Side-chain substitutions in a minibinder against a DRTGG domain-containing protein

The target is a DRTGG domain-containing protein from the Terrabacteria group.

Target sequence: MKLKEIVEVLNAKIFTPDTYDGEKEVKYACGSDMMSDALMLLRTAPDRFFEHGVLLTGLVTKQSIRTAEMLDFEVVILVRGKTPNDNVYDAAQESGIIVIGTDDSMFTASGKLYANGVLGKAE

Starting binder sequence: LNTDGLSPRSRRVYDRTMEMLRRGVSFDDTENYILGAINRVSQAEETDAMNDIYDFLLALYNYVVRLRQ

Structure prediction before any mutation:
Amino acid sequence: MKLKEIVEVLNAKIFTPDTYDGEKEVKYACGSDMMSDALMLLRTAPDRFFEHGVLLTGLVTKQSIRTAEMLDFEVVILVRGKTPNDNVYDAAQESGIIVIGTDDSMFTASGKLYANGVLGKAE
Amino acid sequence: LNTDGLSPRSRRVYDRTMEMLRRGVSFDDTENYILGAINRVSQAEETDAMNDIYDFLLALYNYVVRLRQ
């Protein structure tokens, strides 16, 4: 699924226009508000799972971006109408991680991506 | 893995982690200990000091995960 299609389906706002690439391919997604749960993927998923991966989270801290960077995720989707603060924006710019946001809940946003062929860890 | 200039909290987690590995504690239990520390830091108020601790704990976690090949 292309990132521009994700932006359309989620009615998303683009918070990092300088690094945004609508042609970026997205294959995998992980949703968590608790970064320790997302980090368990480092044990159990093959490296290719994180290529073309997106993190969905409602946690607006620099730590979410650092976690996405460690997991080699390329996109962070802020759910529930969350917007980046300066720390999140600066960390995203430093790492090249794209940040978009949706008013949708974690479940609804994840469901829309899954319905369009984006996969979870075991898929 | 760089251990220079660690905060006291980062030093304690590092030392406990290395002790667990020396005693033959499983990688799963050792990694879960580090994840617990990561979770406690992430629940604290976000400060530059907490973010520096978080960055170290991410590196420590990755280091231990990579030891099991």

All structures, and the effect of every sequence change, are inferred from computational predictions rather than measured.

The first mutant carries Ser42→Gln in helix 2 of the binder, where the serine only grazes target Gln63. Predicted affinity increases, and this mutant becomes the parent sequence. The glutamine hydrogen-bonds to the backbone of target Asp33 and Met35 and lies against target Met35 and Leu59. Contacts also shift around target Arg43, which trades a backbone hydrogen bond from binder Asp28 for a salt bridge, meets binder Tyr61 and comes near the like charge of binder Arg68. The gain probably arises because the longer side chain carries an amide to backbone groups that serine cannot reach.

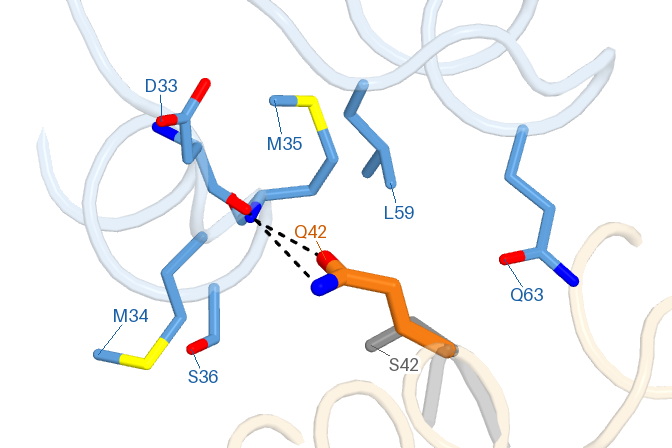
Ser42→Gln is shown with the old side chain in gray, the new one in orange and target residues, including Asp33, Met35, Leu59 and Gln63, in blue. In every panel, a dashed line is a polar contact in that particular model; the text follows the consensus of the predictions, so the two can differ.

Asn39→Trp places a large aromatic ring in helix 2, where the asparagine rests against target Met34. The mutant ranks lower than the parent sequence and is set aside. Tryptophan touches the same methionine and finds no other partner, so it appears to give up a small polar group for bulk that the site does not use.

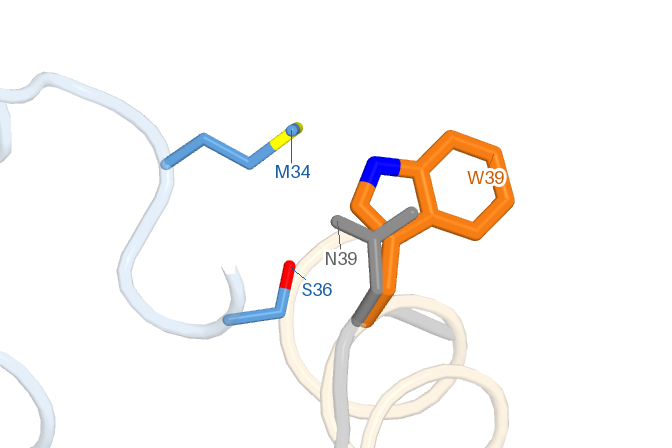
Binder Asn39→Trp is shown beside target Met34 and Ser36.

Gln42→His replaces the binder glutamine that bonds to the backbone of target Asp33 and Met35. The substitution is predicted to weaken binding greatly. Histidine still contacts target Met35 and Leu59 and forms a hydrogen bond to target Gln63, but the backbone bonds disappear, as does the contact of binder Asn39 with target Met34. The rigid ring probably cannot place its polar atoms where the glutamine amide sits.

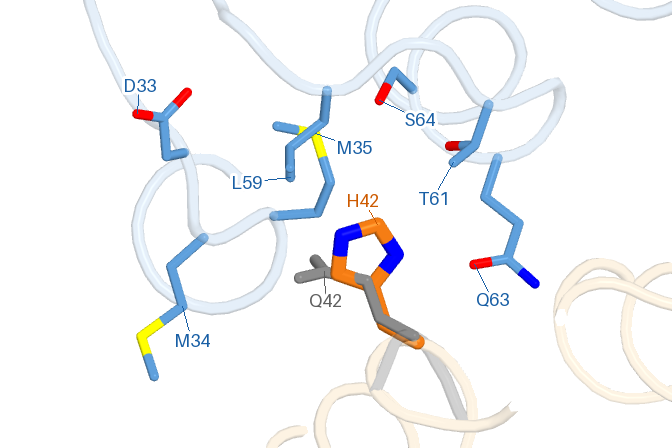
Binder Gln42→His is shown among target residues including Asp33, Met35, Leu59 and Gln63.

In helix 3, Leu58→Tyr alters a binder residue that lies against target Leu39 and Arg66. This mutant is a much poorer predicted binder. Tyrosine contacts target Leu39, Leu42 and Met70, and several other binder residues gain contacts. However, binder Asp28 loses its salt bridge to target Arg43, binder Leu35 leaves target Leu39, and binder Asp55 no longer nestles against target Arg66. Such widespread change suggests that the larger ring forces the helices to sit differently, at a cost the added contacts do not repay.

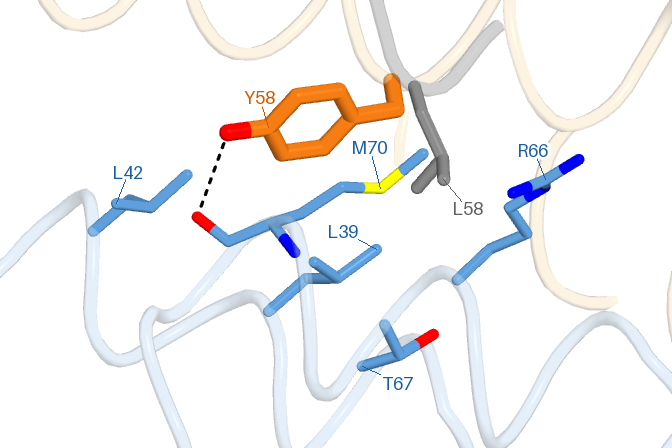
Binder Leu58→Tyr is shown with target Leu39, Leu42, Arg66, Thr67 and Met70.

One turn along helix 3, Asn62→Leu changes a side chain that touches target Leu42 and Met70. Predicted affinity is essentially unchanged, and the parent sequence keeps asparagine. Leucine retains only the methionine contact, amid small rearrangements elsewhere. Hydrophobic neighbors on the target are evidently no guarantee that a hydrophobic replacement will help.

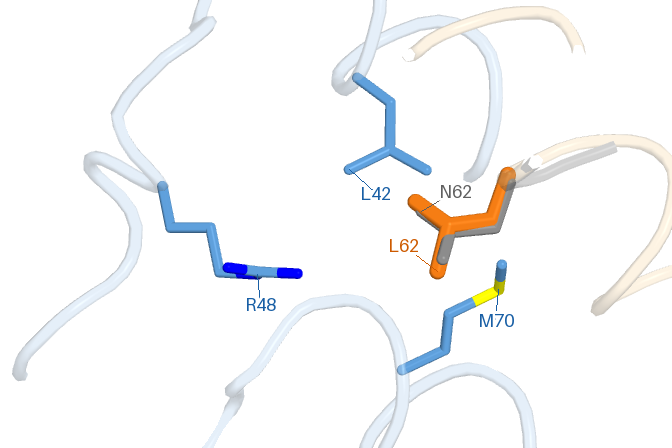
Binder Asn62→Leu is shown with target Leu42, Arg48 and Met70.

Tyr54→Phe removes the hydroxyl from a helix 3 residue that leans on target Gln63 and hydrogen-bonds to target Thr67. The change is computed to be favorable and joins Gln42 in the parent sequence. The ring gives up the hydrogen bond, stays against Gln63 and now also meets target Met35, while binder Glu46 gains a hydrogen bond to target Asn87. A plausible explanation is that the ring, no longer tethered by its hydroxyl, settles against the nonpolar methionine.

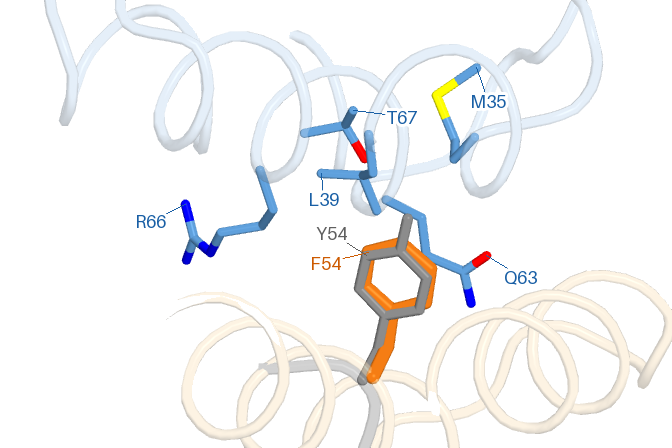
Binder Tyr54→Phe is shown with target Met35, Leu39, Gln63, Arg66 and Thr67.

Asp28→Thr alters a helix 2 residue that, in the current parent sequence, makes a backbone hydrogen bond to target Arg43. The mutant ranks about level and is not adopted. Threonine only brushes the arginine, and binder Asn39 loses touch with target Met34. Neither lost interaction seems to contribute much here.

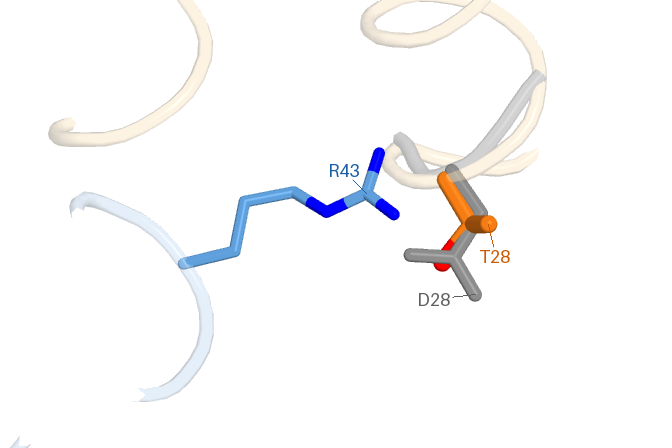
Binder Asp28→Thr is shown next to target Arg43.

Asn62→Lys introduces a positive charge at a binder position whose only contact is now target Met70. The substitution is computed to be neutral, so asparagine stays. Lysine lies along both target Leu42 and Met70, presumably using its aliphatic stem. With an amide, a branched hydrocarbon and a cation all faring alike, this position appears to be permissive.

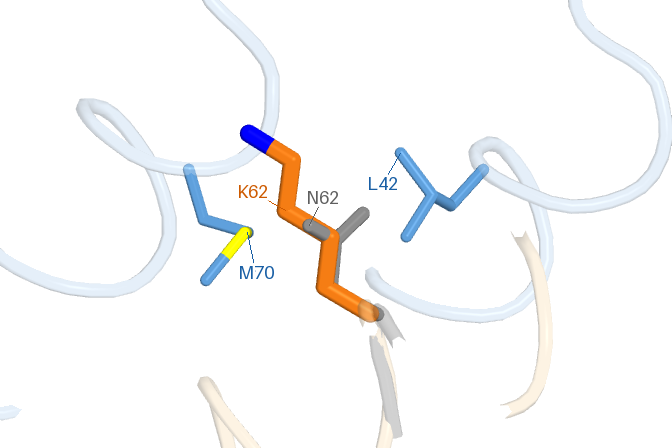
Binder Asn62→Lys is shown with target Leu42 and Met70.

Ala59→Arg lengthens a helix 3 side chain that scarcely reaches target Met70. Predicted binding holds steady, and the parent sequence is retained. Arginine makes no more contact than alanine does, probably because its extra length extends into solvent.

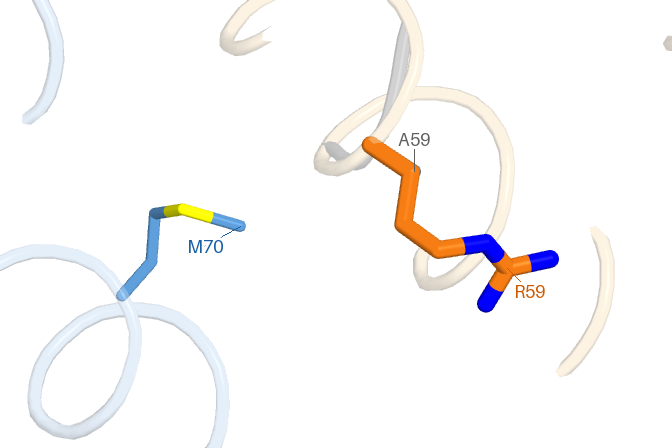
Binder Ala59→Arg is shown near target Met70.

Glu45→Pro falls in the binder loop between helices 2 and 3, at a residue with no consistent target contact. The ranking hardly moves, and the substitution is not carried forward. Proline likewise stays clear of the target, which suggests that neither the charge nor the backbone freedom of this residue matters much for recognition.

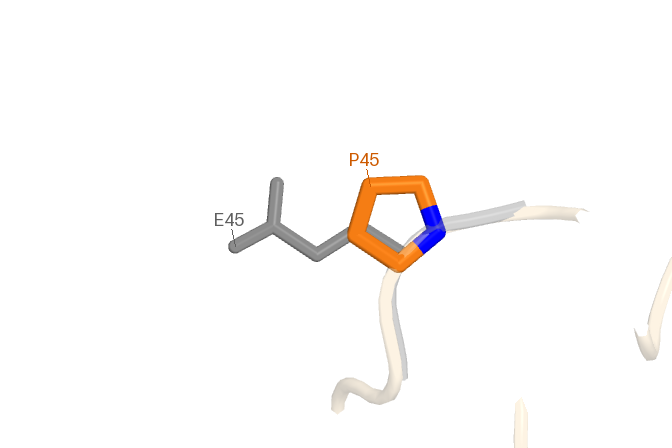
Binder Glu45→Pro is shown with no target residue close enough to be drawn.

Leu35→Trp enlarges a helix 2 side chain that sits against target Ser36. Predicted affinity decreases sharply. The mutant cannot be placed reliably on the target, so there are no new contacts to interpret. The indole may simply be too large for the space between this helix and the target.

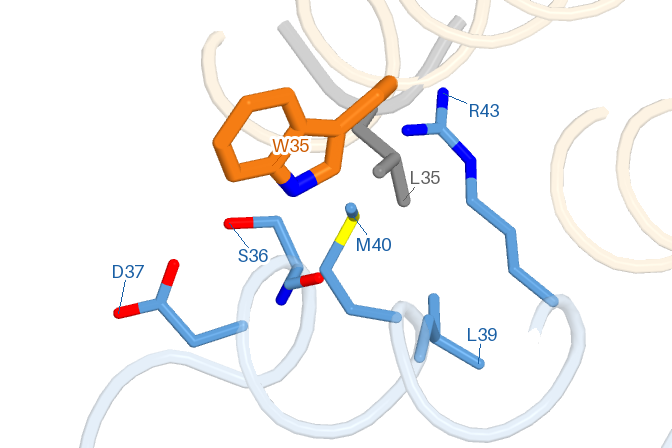
Binder Leu35→Trp is shown with target Ser36, Asp37, Leu39, Met40 and Arg43.

Glu46→Lys reverses the charge of a binder loop residue that contacts target Thr61 and hydrogen-bonds to the backbone of target Lys62 and to target Asn87. The mutant ranks far lower. Its modelled position is too uncertain for the contacts to explain the result. On chemical grounds, lysine cannot accept hydrogen bonds as a carboxylate does, and it would bring a positive charge close to target Lys62.

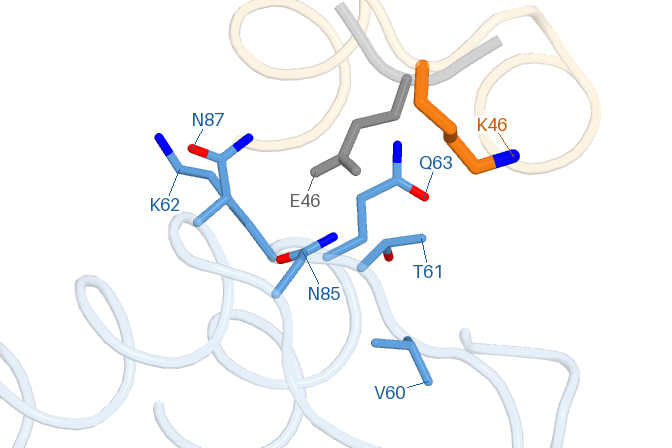
Binder Glu46→Lys is shown among target residues including Thr61, Lys62 and Asn87.

Gln42→Met puts a nonpolar side chain of similar length in place of the binder glutamine, which bonds to the backbone of target Asp33 and Met35 and touches target Leu59. The change is computed to be strongly unfavorable. Methionine rests against target Met35 and Gln63 without those hydrogen bonds. The bond from binder Glu46 to target Asn87 is also lost, along with the packing of binder Phe54 against target Met35 and of binder Asp55 against target Arg66. Taken with serine and histidine, this result implies that the site needs both the reach and the amide of glutamine.

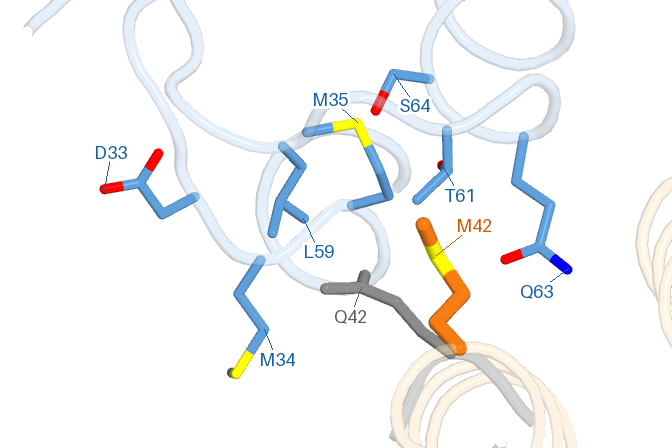
Binder Gln42→Met is shown among target residues including Asp33, Met35, Leu59 and Gln63.

In helix 2, Glu31→Phe replaces a glutamate that lies alongside target Arg43 and forms a salt bridge with it. The mutant is a poorer predicted binder. Phenylalanine still contacts the arginine, and binder Arg68 gains a hydrogen bond to that residue's backbone, but the salt bridge is gone. An opposite charge seems to suit this arginine better than an aromatic face does.

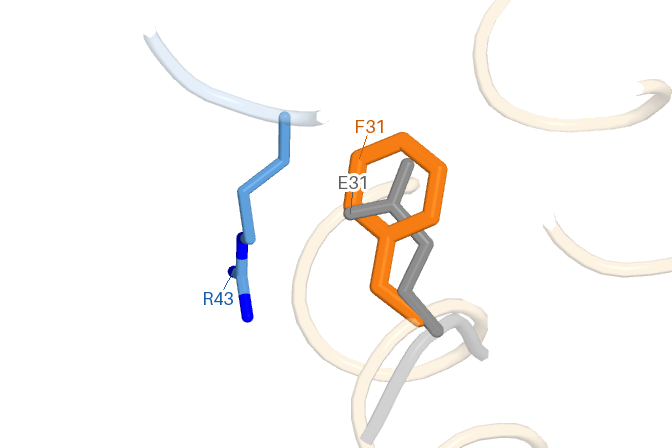
Binder Glu31→Phe is shown beside target Arg43.

Asn39→Leu exchanges the binder amide next to target Met34 for a hydrocarbon of similar size. Predicted affinity falls steeply. Leucine keeps the methionine contact and binder Phe54 gains one with target Arg66, so the contacts do not account for the loss. Since tryptophan also ranks lower here, the polarity or shape of asparagine may matter.

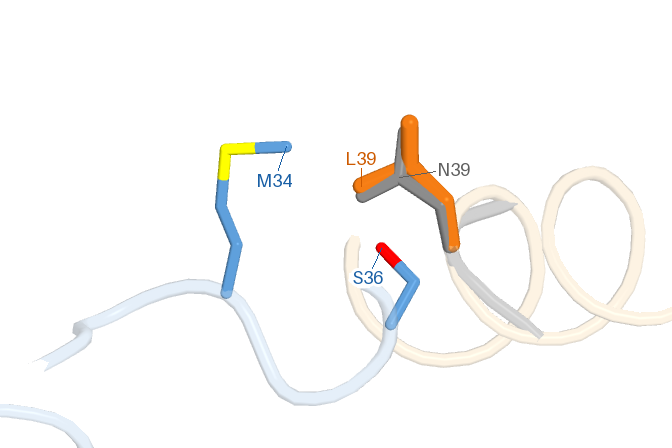
Binder Asn39→Leu is shown with target Met34 and Ser36.

At the binder's C-terminus, Gln69→Phe changes a residue in marginal contact with target Leu42. The substitution is predicted to leave binding much as it is, and the parent sequence stands. The ring reaches target Pro46, but a contact made from a presumably mobile chain end may be worth little.

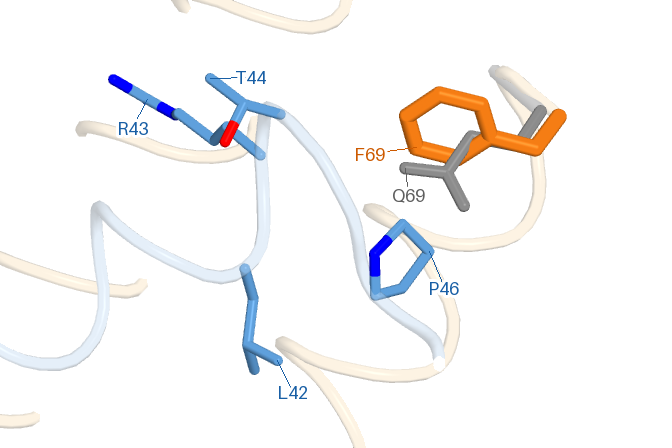
Binder Gln69→Phe is shown with target Leu42, Arg43, Thr44 and Pro46.

Leu35→Gln puts a polar side chain where the binder leucine meets target Ser36. This substitution is predicted to weaken binding. Glutamine hydrogen-bonds to the backbone of target Ser36 and to target Arg43, and it touches target Ser36 and Met40. Meanwhile, binder Tyr61 loses its hydrogen bond to the backbone of target Leu39, and binder Asn39 parts from target Met34. The new bonds probably fail to offset these losses and the cost of stripping water from an amide.

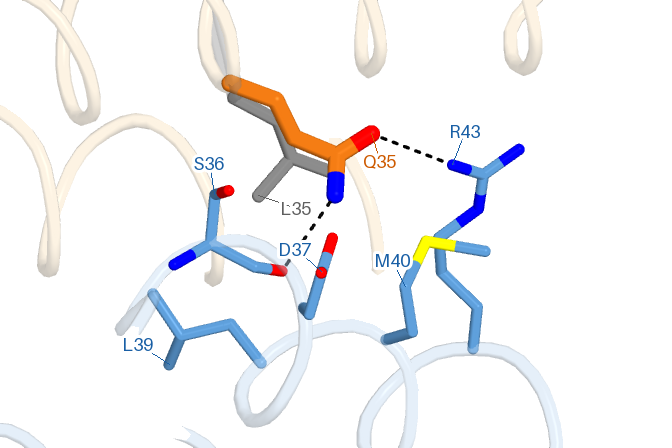
Binder Leu35→Gln is shown with target Ser36, Asp37, Leu39, Met40 and Arg43.

Glu46→Asn shortens and neutralizes the binder loop residue that engages target Thr61, Lys62 and Asn87. The mutant ranks lower than the parent sequence. Asparagine remains against Thr61 but bonds to neither the Lys62 backbone nor Asn87. Glutamate's length, its charge or both are probably needed, which is consistent with the larger predicted loss for lysine.

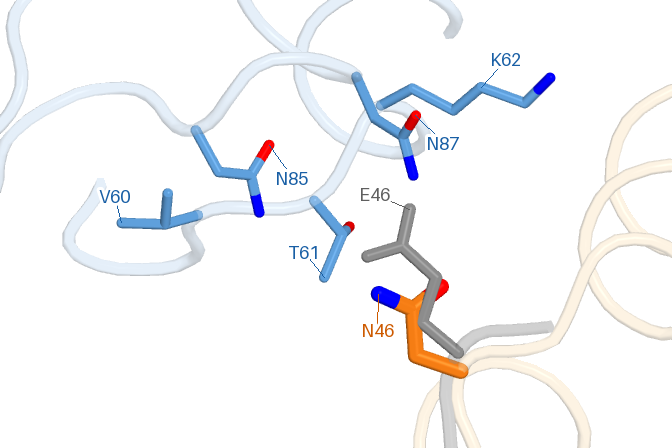
Binder Glu46→Asn is shown with target Val60, Thr61, Lys62, Asn85 and Asn87.

The best design overall combines Ser42→Gln and Tyr54→Phe. It ranks far higher than the starting binder, and its interface is predicted with confidence.

Final binder sequence: LNTDGLSPRSRRVYDRTMEMLRRGVSFDDTENYILGAINRVQQAEETDAMNDIFDFLLALYNYVVRLRQ

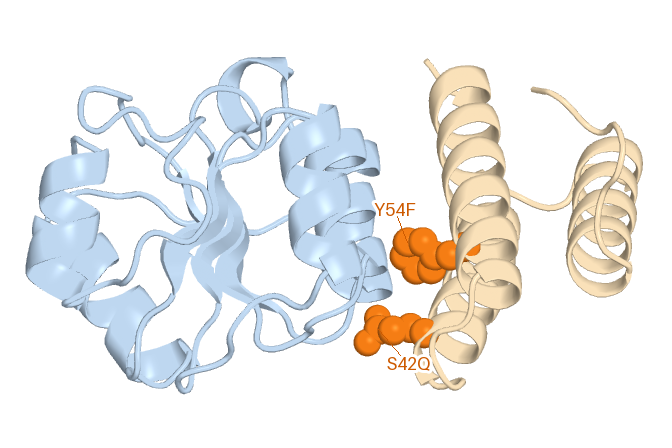
The final complex is shown with the target in pale blue, the binder in pale orange and the side chains that differ from the start as orange spheres.

Against this target, the predictions favor a binder whose polar side chains are long enough to hydrogen-bond to the target backbone. Binder Gln42 does so at target Asp33 and Met35, and binder Glu46 does so at target Lys62 while also bonding to target Asn87. They further favor phenylalanine over tyrosine at binder position 54, against target Met35 and Gln63, a glutamate at position 31 to pair with target Arg43, and asparagine at position 39 beside target Met34. Leucine is preferred at binder position 35, against target Ser36, and at position 58, against target Leu39 and Arg66. Binder Asn32, Ile38, Asn51, Asp55, Tyr61 and Val65 also line the modelled interface, although no substitution tests them.

The changes to avoid, by these predictions, are large aromatic rings at binder positions 35 and 58, a polar amide at 35, hydrophobic replacements at 39, loss of the glutamine at 42 and loss of the carboxylate at 31 or 46. Binder positions 28, 45, 59, 62 and 69 tolerate the substitutions tried but gain nothing from them. Extra contacts alone do not raise predicted affinity, which seems to depend more on side chains that fit the available space and leave the bonds to the target backbone intact.